Mutating an antibody Fv against a Lachnospiraceae N-acetyltransferase

Target sequence: MENYFIRGGQIGLRSIREDDREAFFCWHDDSSIREKIGGIFPFCENTFKAICQSYNELNPPNIWFAVCDGDKLIGIAGLHSIKYIQRNAEVAILIGEKKDRHKGKGSLILKLVEEYAFGTLSLHRLYAYVYGNNVCAQHFFEKCFWEHEGTMKDASFWNHRFRDIEIWAKVNTEDTLIS

Starting Fv: VH: QVQLVQSGAEVKKPGSSVKVSCKASGGISPNDRIGWVRQAPGQGLEWVGSVNPFFNIPNYARKFQGRVTITADKSSNIAYMELTSLRFEDTAVYYCARTEARLSGSSDKSPRGAMDVWGQGTTVTVSS VL: QSALTQPPSASGSPGQSVTISCTGTYNDVKVLEYLSWYQQHAGKVPKLMIFEASNRASGVPDRFSGSKSGNTASLTVSGLQAEDEADYYCSSATKYGTRFVFGGGTKLTVL

Predicted complex (target, then binder):
């Protein structure tokens, strides 16, 4: 029986464990994943230990979860660059296996991350940096009612080319509309 | 199993401040909030604010913004509400209450989005 | 001026049914998303009766029922008894449960 921080339907977000290590490193070595994420997930040995310990910290700068479908590990999701005074954070979501993608799971995972961020952490703003050539990720955020806020021209360098970084965000407007 | 026990009654002068405590027995999870609700004599219930005790990040009703500070001490399971620049109209019973912040899985019958456990109330009287 | 509007009073005789309404502000359907009802006897702490518009809290008799349609929620007390005389408040939580609002309350009198 898995102990989840947040659960919605069959999807659960739990603490990352030592036995997740092999899958996370395998996903890190996948060239198709590296192309889309640019190495922003913390898969190195020292960082993996820090992730496993982050759940005991007061106000950690990063919070990562193992994403499970039922009891099956399918990905990693979380918040990084968390600013507790400014009440914002960057979101990252990875579904590690190709066979698990494009089945509506990403939207549910993002909804759970939003509930944790806006509810449990009382954050106000979430954002994501998406490479301009990652059309699937941009479409995903649009479908989830995130707003495209702008383009940072040539803001990243990957595979011998400069790429734009697109800024997508969601603001908890209920906090600003309550009189 | 969660029980909320509040500090005792206070009599205060206008312009002073009051700090009410709320101790939770039976544990607080990361999904729990401690909210504060007040009731002036003969009046209705009014939400003052809340805090998640694990992250100590409060939300305040606009009416109290600038005068209220809500904090929590995770290690002792005590939440605090401090109201400053007291006025006669701040005379009220101040309740703390627990709510669960989890918004998914509504079919499990947990009383989400509701204040299911209440403290006994703390009477604050502002008089000269 | 509350985002939730209740009638200030309601009354009924023993054995009758009484319905108390709670109406959200126009175009603010979100106010009813996590709606709850509380009973408060004079001098007592509030007690949760209904959560998520229609679910009875533990230990609440089944003669208390809640419903929601559009921007109006209703608390119905059937088989009215003398001990049902109390103040009744609706309340709603925002989508992420970080903020709350209360209706103005309804004094229920049992005649």
């Amino acid at each position: 029986m898995e102990n989840y921080f947040i659960r919605g339907g069959q999807i659960g977000l739990r603490s990352i464990r030592e036995d997740d290590r092999e899958a996370f490193f395998c996903w890190h070595d996948d060239s198709s994943i590296r192309e889309k994420i640019g190495g922003i997930f913390p898969f190195c040995e020292n960082t993996f230990k820090a992730i496993c310990q982050s759940y005991n910290e007061l106000n950690p700068p990063n919070i990562w979860f193992a994403v499970c479908d039922g009891d099956k590990l399918i990905g990693i999701a979380g918040l990084h660059s968390i600013k507790y005074i400014q009440r914002n954070a960057e979101v990252a979501i990875l579904i590690g296996e190709k066979k698990d993608r494009h089945k509506g799971k990403g939207s549910l995972i993002l909804k759970l991350v939003e509930e944790y961020a806006f509810g449990t952490l009382s954050l106000h703003r979430l954002y994501a940096y998406v490479y301009g050539n990652n059309v699937c990720a941009q479409h995903f955020f649009e479908k989830c009612f995130w707003e495209h806020e702008g383009t940072m021209k040539d803001a990243s360098f990957w595979n011998h080319r400069f790429r734009d970084i697109e800024i997508w965000a969601k603001v908890n407007t209920e906090d600003t509309l309550i009189s | 199993q969660v029980q909320l026990v509040q500090s005792g009654a206070e009599v205060k002068k206008p312009g002073s401040s009051v700090k009410v405590s709320c101790k939770a027995s039976g544990g607080i999870s990361p999904n729990d909030r401690i909210g504060w609700v007040r009731q002036a004599p003969g009046q209705g219930l009014e939400w003052v604010g809340s805090v998640n005790p694990f992250f100590n990040i409060p939300n305040y009703a606009r009416k109290f913004q600038g005068r209220v500070t809500i904090t929590a001490d995770k290690s002792s399971n005590i939440a605090y509400m401090e109201l400053t620049s007291l006025r006669f109209e701040d005379t009220a019973v101040y309740y703390c209450a627990r709510t669960e912040a989890r918004l998914s899985g509504s079919s499990d019958k947990s009383p989400r989005g509701a204040m299911d456990v209440w403290g006994q109330g703390t009477t604050v009287t502002v008089s000269s | 001026q509350s985002a939730l509007t209740q009638p200030p009073s309601a009354s009924g005789s023993p054995g009758q049914s009484v319905t108390i309404s709670c109406t959200g502000t126009y175009n603010d359907v979100k106010v009813l998303e996590y709606l709850s009802w509380y009973q408060q006897h004079a001098g007592k702490v509030p007690k949760l009766m209904i959560f998520e518009a229609s679910n009875r809290a533990s230990g609440v008799p089944d003669r208390f029922s809640g419903s929601k349609s559009g921007n109006t929620a209703s608390l119905t007390v059937s088989g009215l008894q003398a001990e049902d005389e109390a103040d009744y408040y609706c309340s709603s939580a925002t989508k992420y449960g970080t903020r709350f609002v209360f209706g103005g309350g309804t004094k229920l009198t049992v005649l």

The starting design sat against the target helix bearing Glu115 and Gly119 and the residues just beyond it. Its heavy chain (HC) made hydrogen bonds around Gly119 to Ser122 and covered Tyr84 and Leu121, while its light chain (LC) lay over Phe118 and the C-terminal stretch from Asn172 onward. Residues labelled HC or LC belong to the antibody and all others to the target, with each chain numbered sequentially rather than by an antibody scheme.

All structures and changes in binding described here came from computation, not measurement. Each step modified the parent, the best design up to that point.

1. LC R99Y replaced an arginine resting against Asp175. With this mutation, predicted affinity stayed about where it was, and the parent was kept. Tyrosine touched the same aspartate, suggesting that the contact did not require a positive charge.

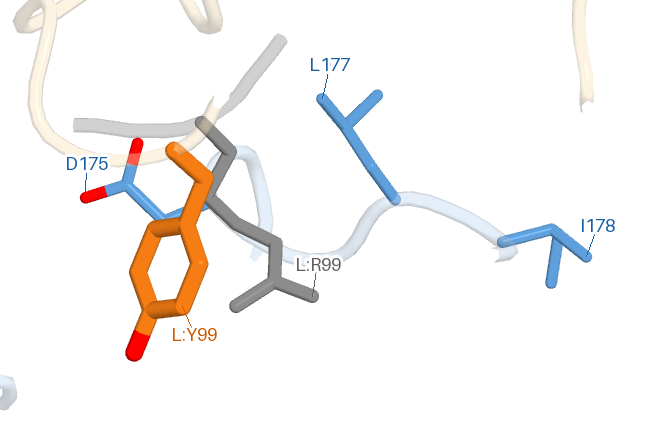
LC R99Y is shown near Asp175, Leu177 and Ile178, with the old side chain gray, the new one orange and target residues blue, as in all close-ups. Each close-up shows one of several predicted models, with close polar atoms joined by dashes; the discussion ignores those that don't recur across predictions.

2. HC P58S and LC Y96L altered a proline whose backbone hydrogen-bonded to Arg87 and a tyrosine lying against Glu115, Phe118, Gly119 and Asn172. Predicted binding, given the pair, dropped sharply, and both were discarded. The variant could not be placed reliably on the target. Losing the broad aromatic ring or the proline's rigidity could have been responsible.

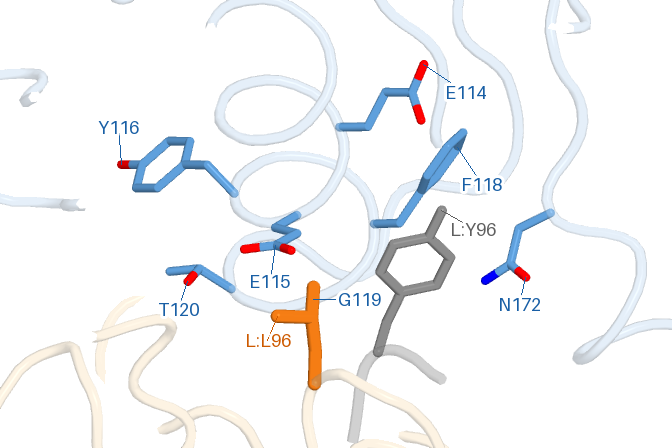
LC Y96L is laid onto the parent's pose near Glu115, Phe118, Gly119 and Asn172.

3. Through HC L103N and LC Y96W, a leucine grazing Glu115 became polar and the same tyrosine grew larger. Predicted affinity fell steeply, so the parent stood. No dependable binding arrangement emerged. Tryptophan may have fitted the tyrosine's site poorly, but its effect could not be separated from the asparagine's.

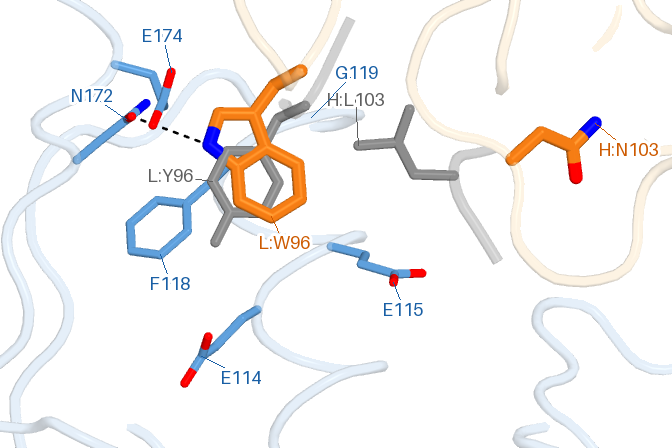
LC Y96W and HC L103N are shown with Glu115, Phe118, Gly119 and Asn172.

4. HC P30L and P58T removed two prolines, the first just brushing Thr120 and the second bonded to Arg87. Relative to the parent, the variant was predicted to bind far worse and was rejected. Its position on the target was uncertain. Because threonine retains the backbone carbonyl that accepts a hydrogen bond, a change in loop shape seemed a plausible cause.

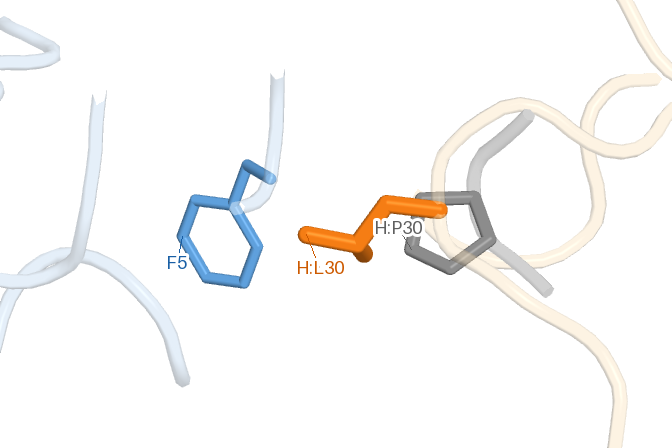
HC P30L is shown beside Phe5.

5. HC R33K replaced an arginine hydrogen-bonded to Ser122 and the Gly119 backbone, and HC G105D a glycine with no lasting target contact. With these mutations, predicted affinity rose, and the variant became the parent. Lysine preserved the arginine's hydrogen bonds, while aspartate lightly touched Arg7 and Gly9. An acid near Arg7 may have helped, although neither mutation was tested alone.

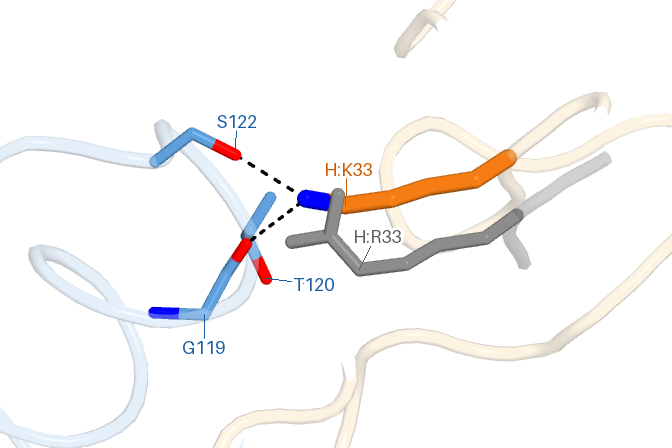
HC R33K is shown with Gly119, Thr120 and Ser122.

6. HC N52Q and S104R lengthened side chains that hydrogen-bonded to the Thr120 backbone and Glu115, respectively. Computed binding dropped, and neither was retained. Glutamine touched Thr120 without the bond, and arginine found no steady partner despite the nearby glutamate. The short originals probably placed their polar groups at more suitable distances.

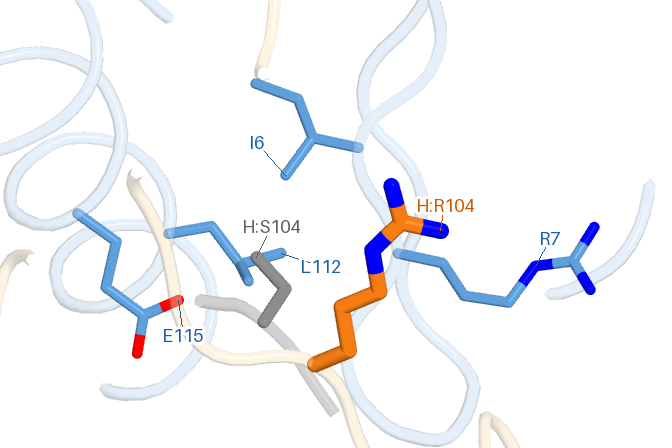
HC S104R is shown with Ile6, Arg7, Leu112 and Glu115.

7. HC I57W and LC V101I enlarged an isoleucine covering Tyr84 and Leu121 and a valine touching Ile178. Predicted affinity fell a long way, leaving the parent in place. The complex could not be modelled with any assurance. Crowding by the rigid tryptophan ring was one possibility, though the extra bulk beside Ile178 could also have mattered.

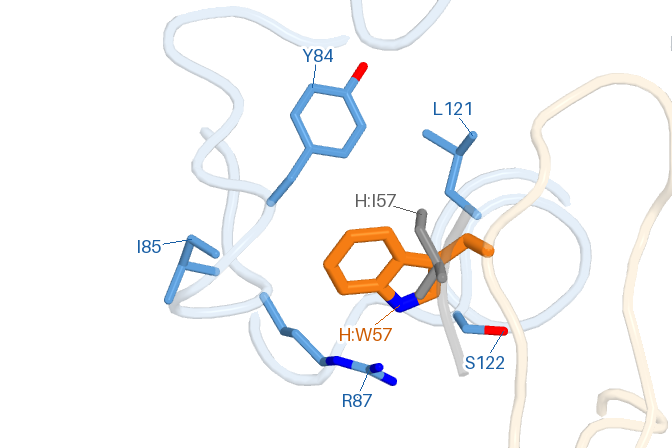
HC I57W is shown with Tyr84, Arg87, Leu121 and Ser122.

8. HC E100R, HC L103F and LC V29I came together; of the old residues, only the leucine reached the target, at the edge of Glu115. Relative to the parent, this variant probably bound better, according to the prediction, and all three were carried forward. Phenylalanine settled against Ile6 and Glu115, and HC Asn31 gained contact with Thr120. The ring's wider coverage was the most visible explanation, but the other two mutations, still without steady contacts, could have acted through charge or loop shape.

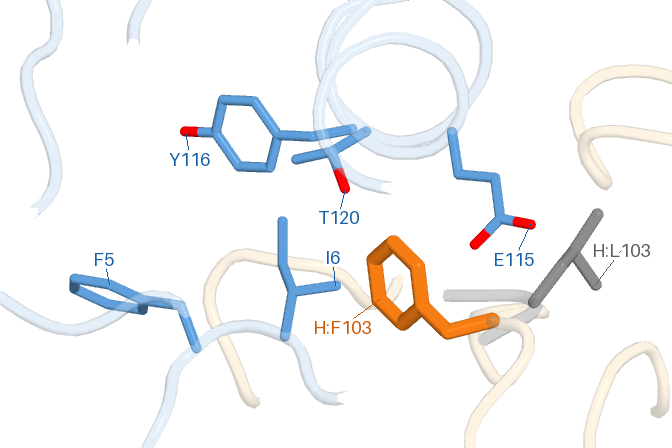
HC L103F is shown with Ile6, Glu115 and Tyr116.

9. HC F55L, HC D105K and LC R99N were combined. The phenylalanine had covered Pro60, Ile63, Thr120 and Leu121, the aspartate now formed a salt bridge and backbone hydrogen bond with Arg7, and the arginine touched Asp175. With these mutations, predicted affinity fell, and the set was dropped. The antibody shifted: leucine met Tyr84 and Leu121, lysine met Tyr4 instead of Arg7, and HC Asn31 lost its hydrogen bonds, while the new asparagine stayed on Asp175. The smaller hydrophobic group and the charge reversal were both plausible costs.

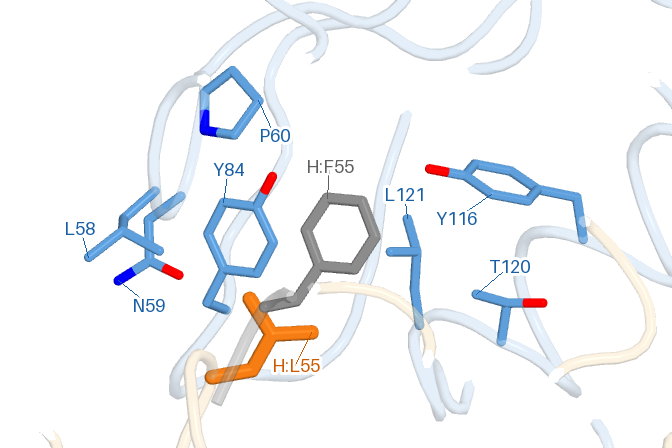
HC F55L is shown with Pro60, Tyr84, Thr120 and Leu121.

10. HC A101G trimmed an alanine that had no persistent target contact. Predicted binding stayed roughly level, and the parent was retained. Glycine likewise made no steady contact. Nearby, HC Arg102 gained a salt bridge with Glu115 and HC Asp105 lost contact with Arg7, changes that may have offset each other.

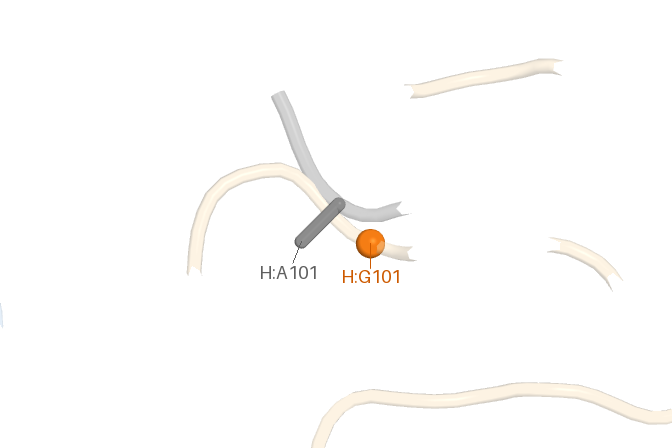
HC A101G is shown, with no target residue close enough to draw.

11. HC P30S and LC R99T changed a proline skimming Phe5 and Thr120 and the arginine on Asp175. Predicted affinity held about steady, so neither was adopted. Serine and threonine hydrogen-bonded to the backbones of Asn3 and Asp175, respectively, perhaps gaining little because such bonds replace bonds to water. Proline thus appeared dispensable at HC 30, casting more suspicion on P58T in step 4, though leucine might simply have been unsuitable.

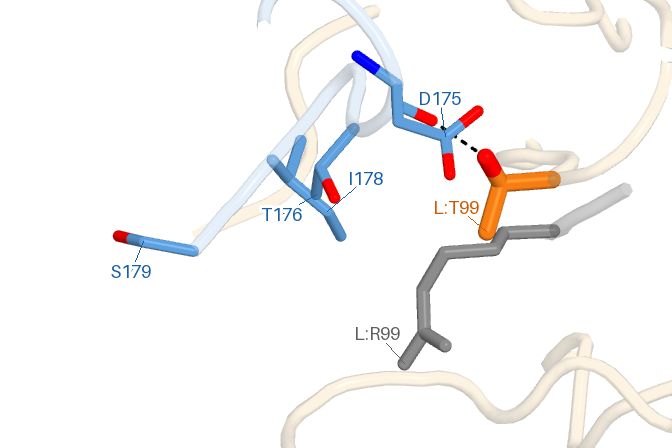
LC R99T is shown with Asp175, Thr176, Ile178 and Ser179.

12. HC I57M replaced the isoleucine on Tyr84 and Leu121. Relative to the parent, the variant was predicted to bind better, and it became the new parent. Methionine kept those contacts and also reached Arg87. Its slender, flexible chain probably followed this surface better than branched isoleucine or the bulky tryptophan of step 7.

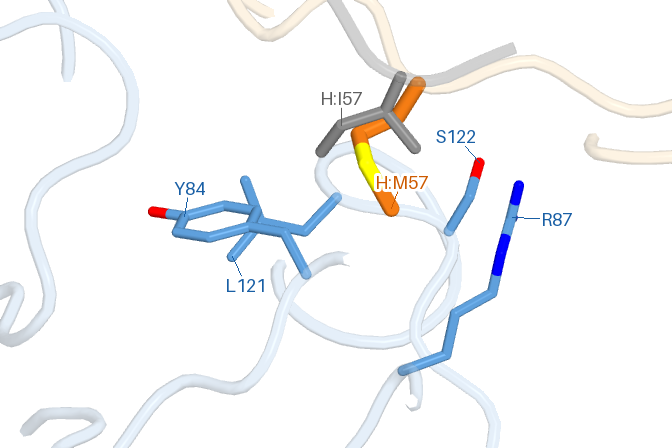
HC I57M is shown with Tyr84, Arg87, Leu121 and Ser122.

13. HC F55Y, S104Y and D105R altered the phenylalanine on Ile63, Thr120 and Leu121, the serine bonded to Glu115, and the aspartate, now beside Gly8. With these mutations, predicted affinity fell, and the parent remained. HC Tyr55 hydrogen-bonded to Tyr4 and Tyr116 but left Ile63 and Thr120, HC Arg105 formed a salt bridge with Glu2, and HC Tyr104 made no stable contact. The new polar interactions apparently did not repay what was lost.

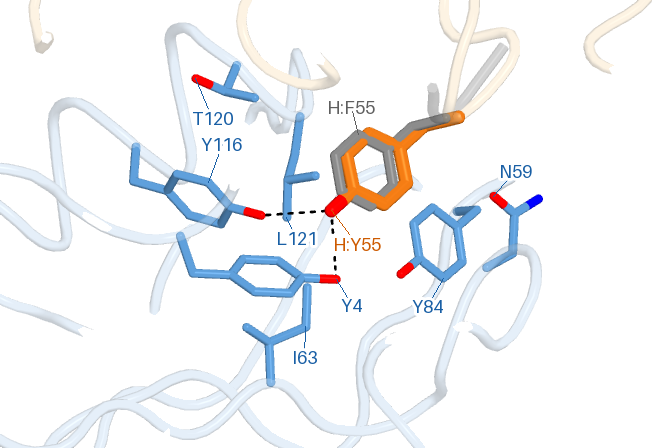
HC F55Y is shown with Tyr4, Ile63, Tyr116, Thr120 and Leu121.

14. HC F103G, LC K95R and LC Y96N changed the phenylalanine on Ile6, Glu115 and Tyr116, a lysine touching Glu174, and the tyrosine on Glu115, Phe118 and Asn172. Predicted binding dropped severely, and the mutations were discarded. No trustworthy placement was found. Stripping both aromatic rings from around Glu115 seemed a likelier cause than the conservative lysine replacement.

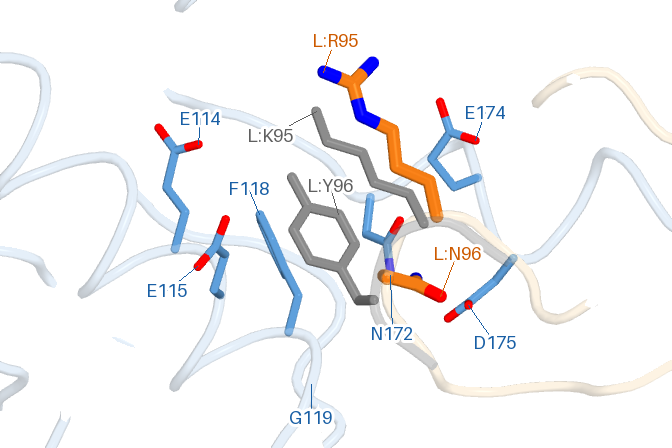
LC Y96N and K95R are laid onto the parent's pose near Glu115, Phe118, Asn172 and Glu174.

The best design came from step 12 and carried HC R33K, I57M, E100R, L103F and G105D with LC V29I. It was predicted to bind far better than the start, with a confidently modelled interface.

Final Fv: VH: QVQLVQSGAEVKKPGSSVKVSCKASGGISPNDKIGWVRQAPGQGLEWVGSVNPFFNMPNYARKFQGRVTITADKSSNIAYMELTSLRFEDTAVYYCARTRARFSDSSDKSPRGAMDVWGQGTTVTVSS VL: QSALTQPPSASGSPGQSVTISCTGTYNDIKVLEYLSWYQQHAGKVPKLMIFEASNRASGVPDRFSGSKSGNTASLTVSGLQAEDEADYYCSSATKYGTRFVFGGGTKLTVL

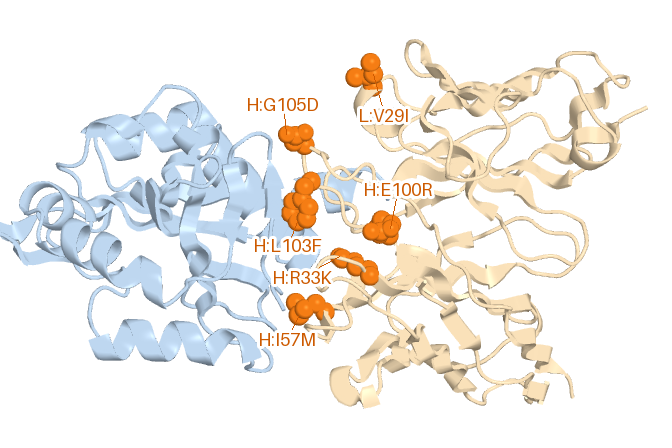
The final complex is shown with the target pale blue, the antibody pale orange and side chains that differ from the start as orange spheres.

For this target, the predictions favored aromatic rings around Glu115, with HC Phe103 extending to Ile6 and Tyr116 and LC Tyr96 to Phe118. Around Leu121 they favored hydrophobic cover from HC Phe55 and flexible HC Met57, the only gain traced to a single mutation. Polar anchors completed the site: HC Lys33, Asn31, Asn52 and Asn59 bonded along Gly119 to Ser122, and HC Ser104 and Arg102 engaged Glu115. LC 99 and HC 101 appeared tolerant of change.

The predictions disfavored variants that replaced LC Tyr96, HC Pro58 or HC Phe55, enlarged HC Asn52 or Ser104, put tryptophan at HC 57, or exchanged HC Asp105 for a basic residue. Each of these changes was made alongside others, so they remained cautions rather than isolated effects.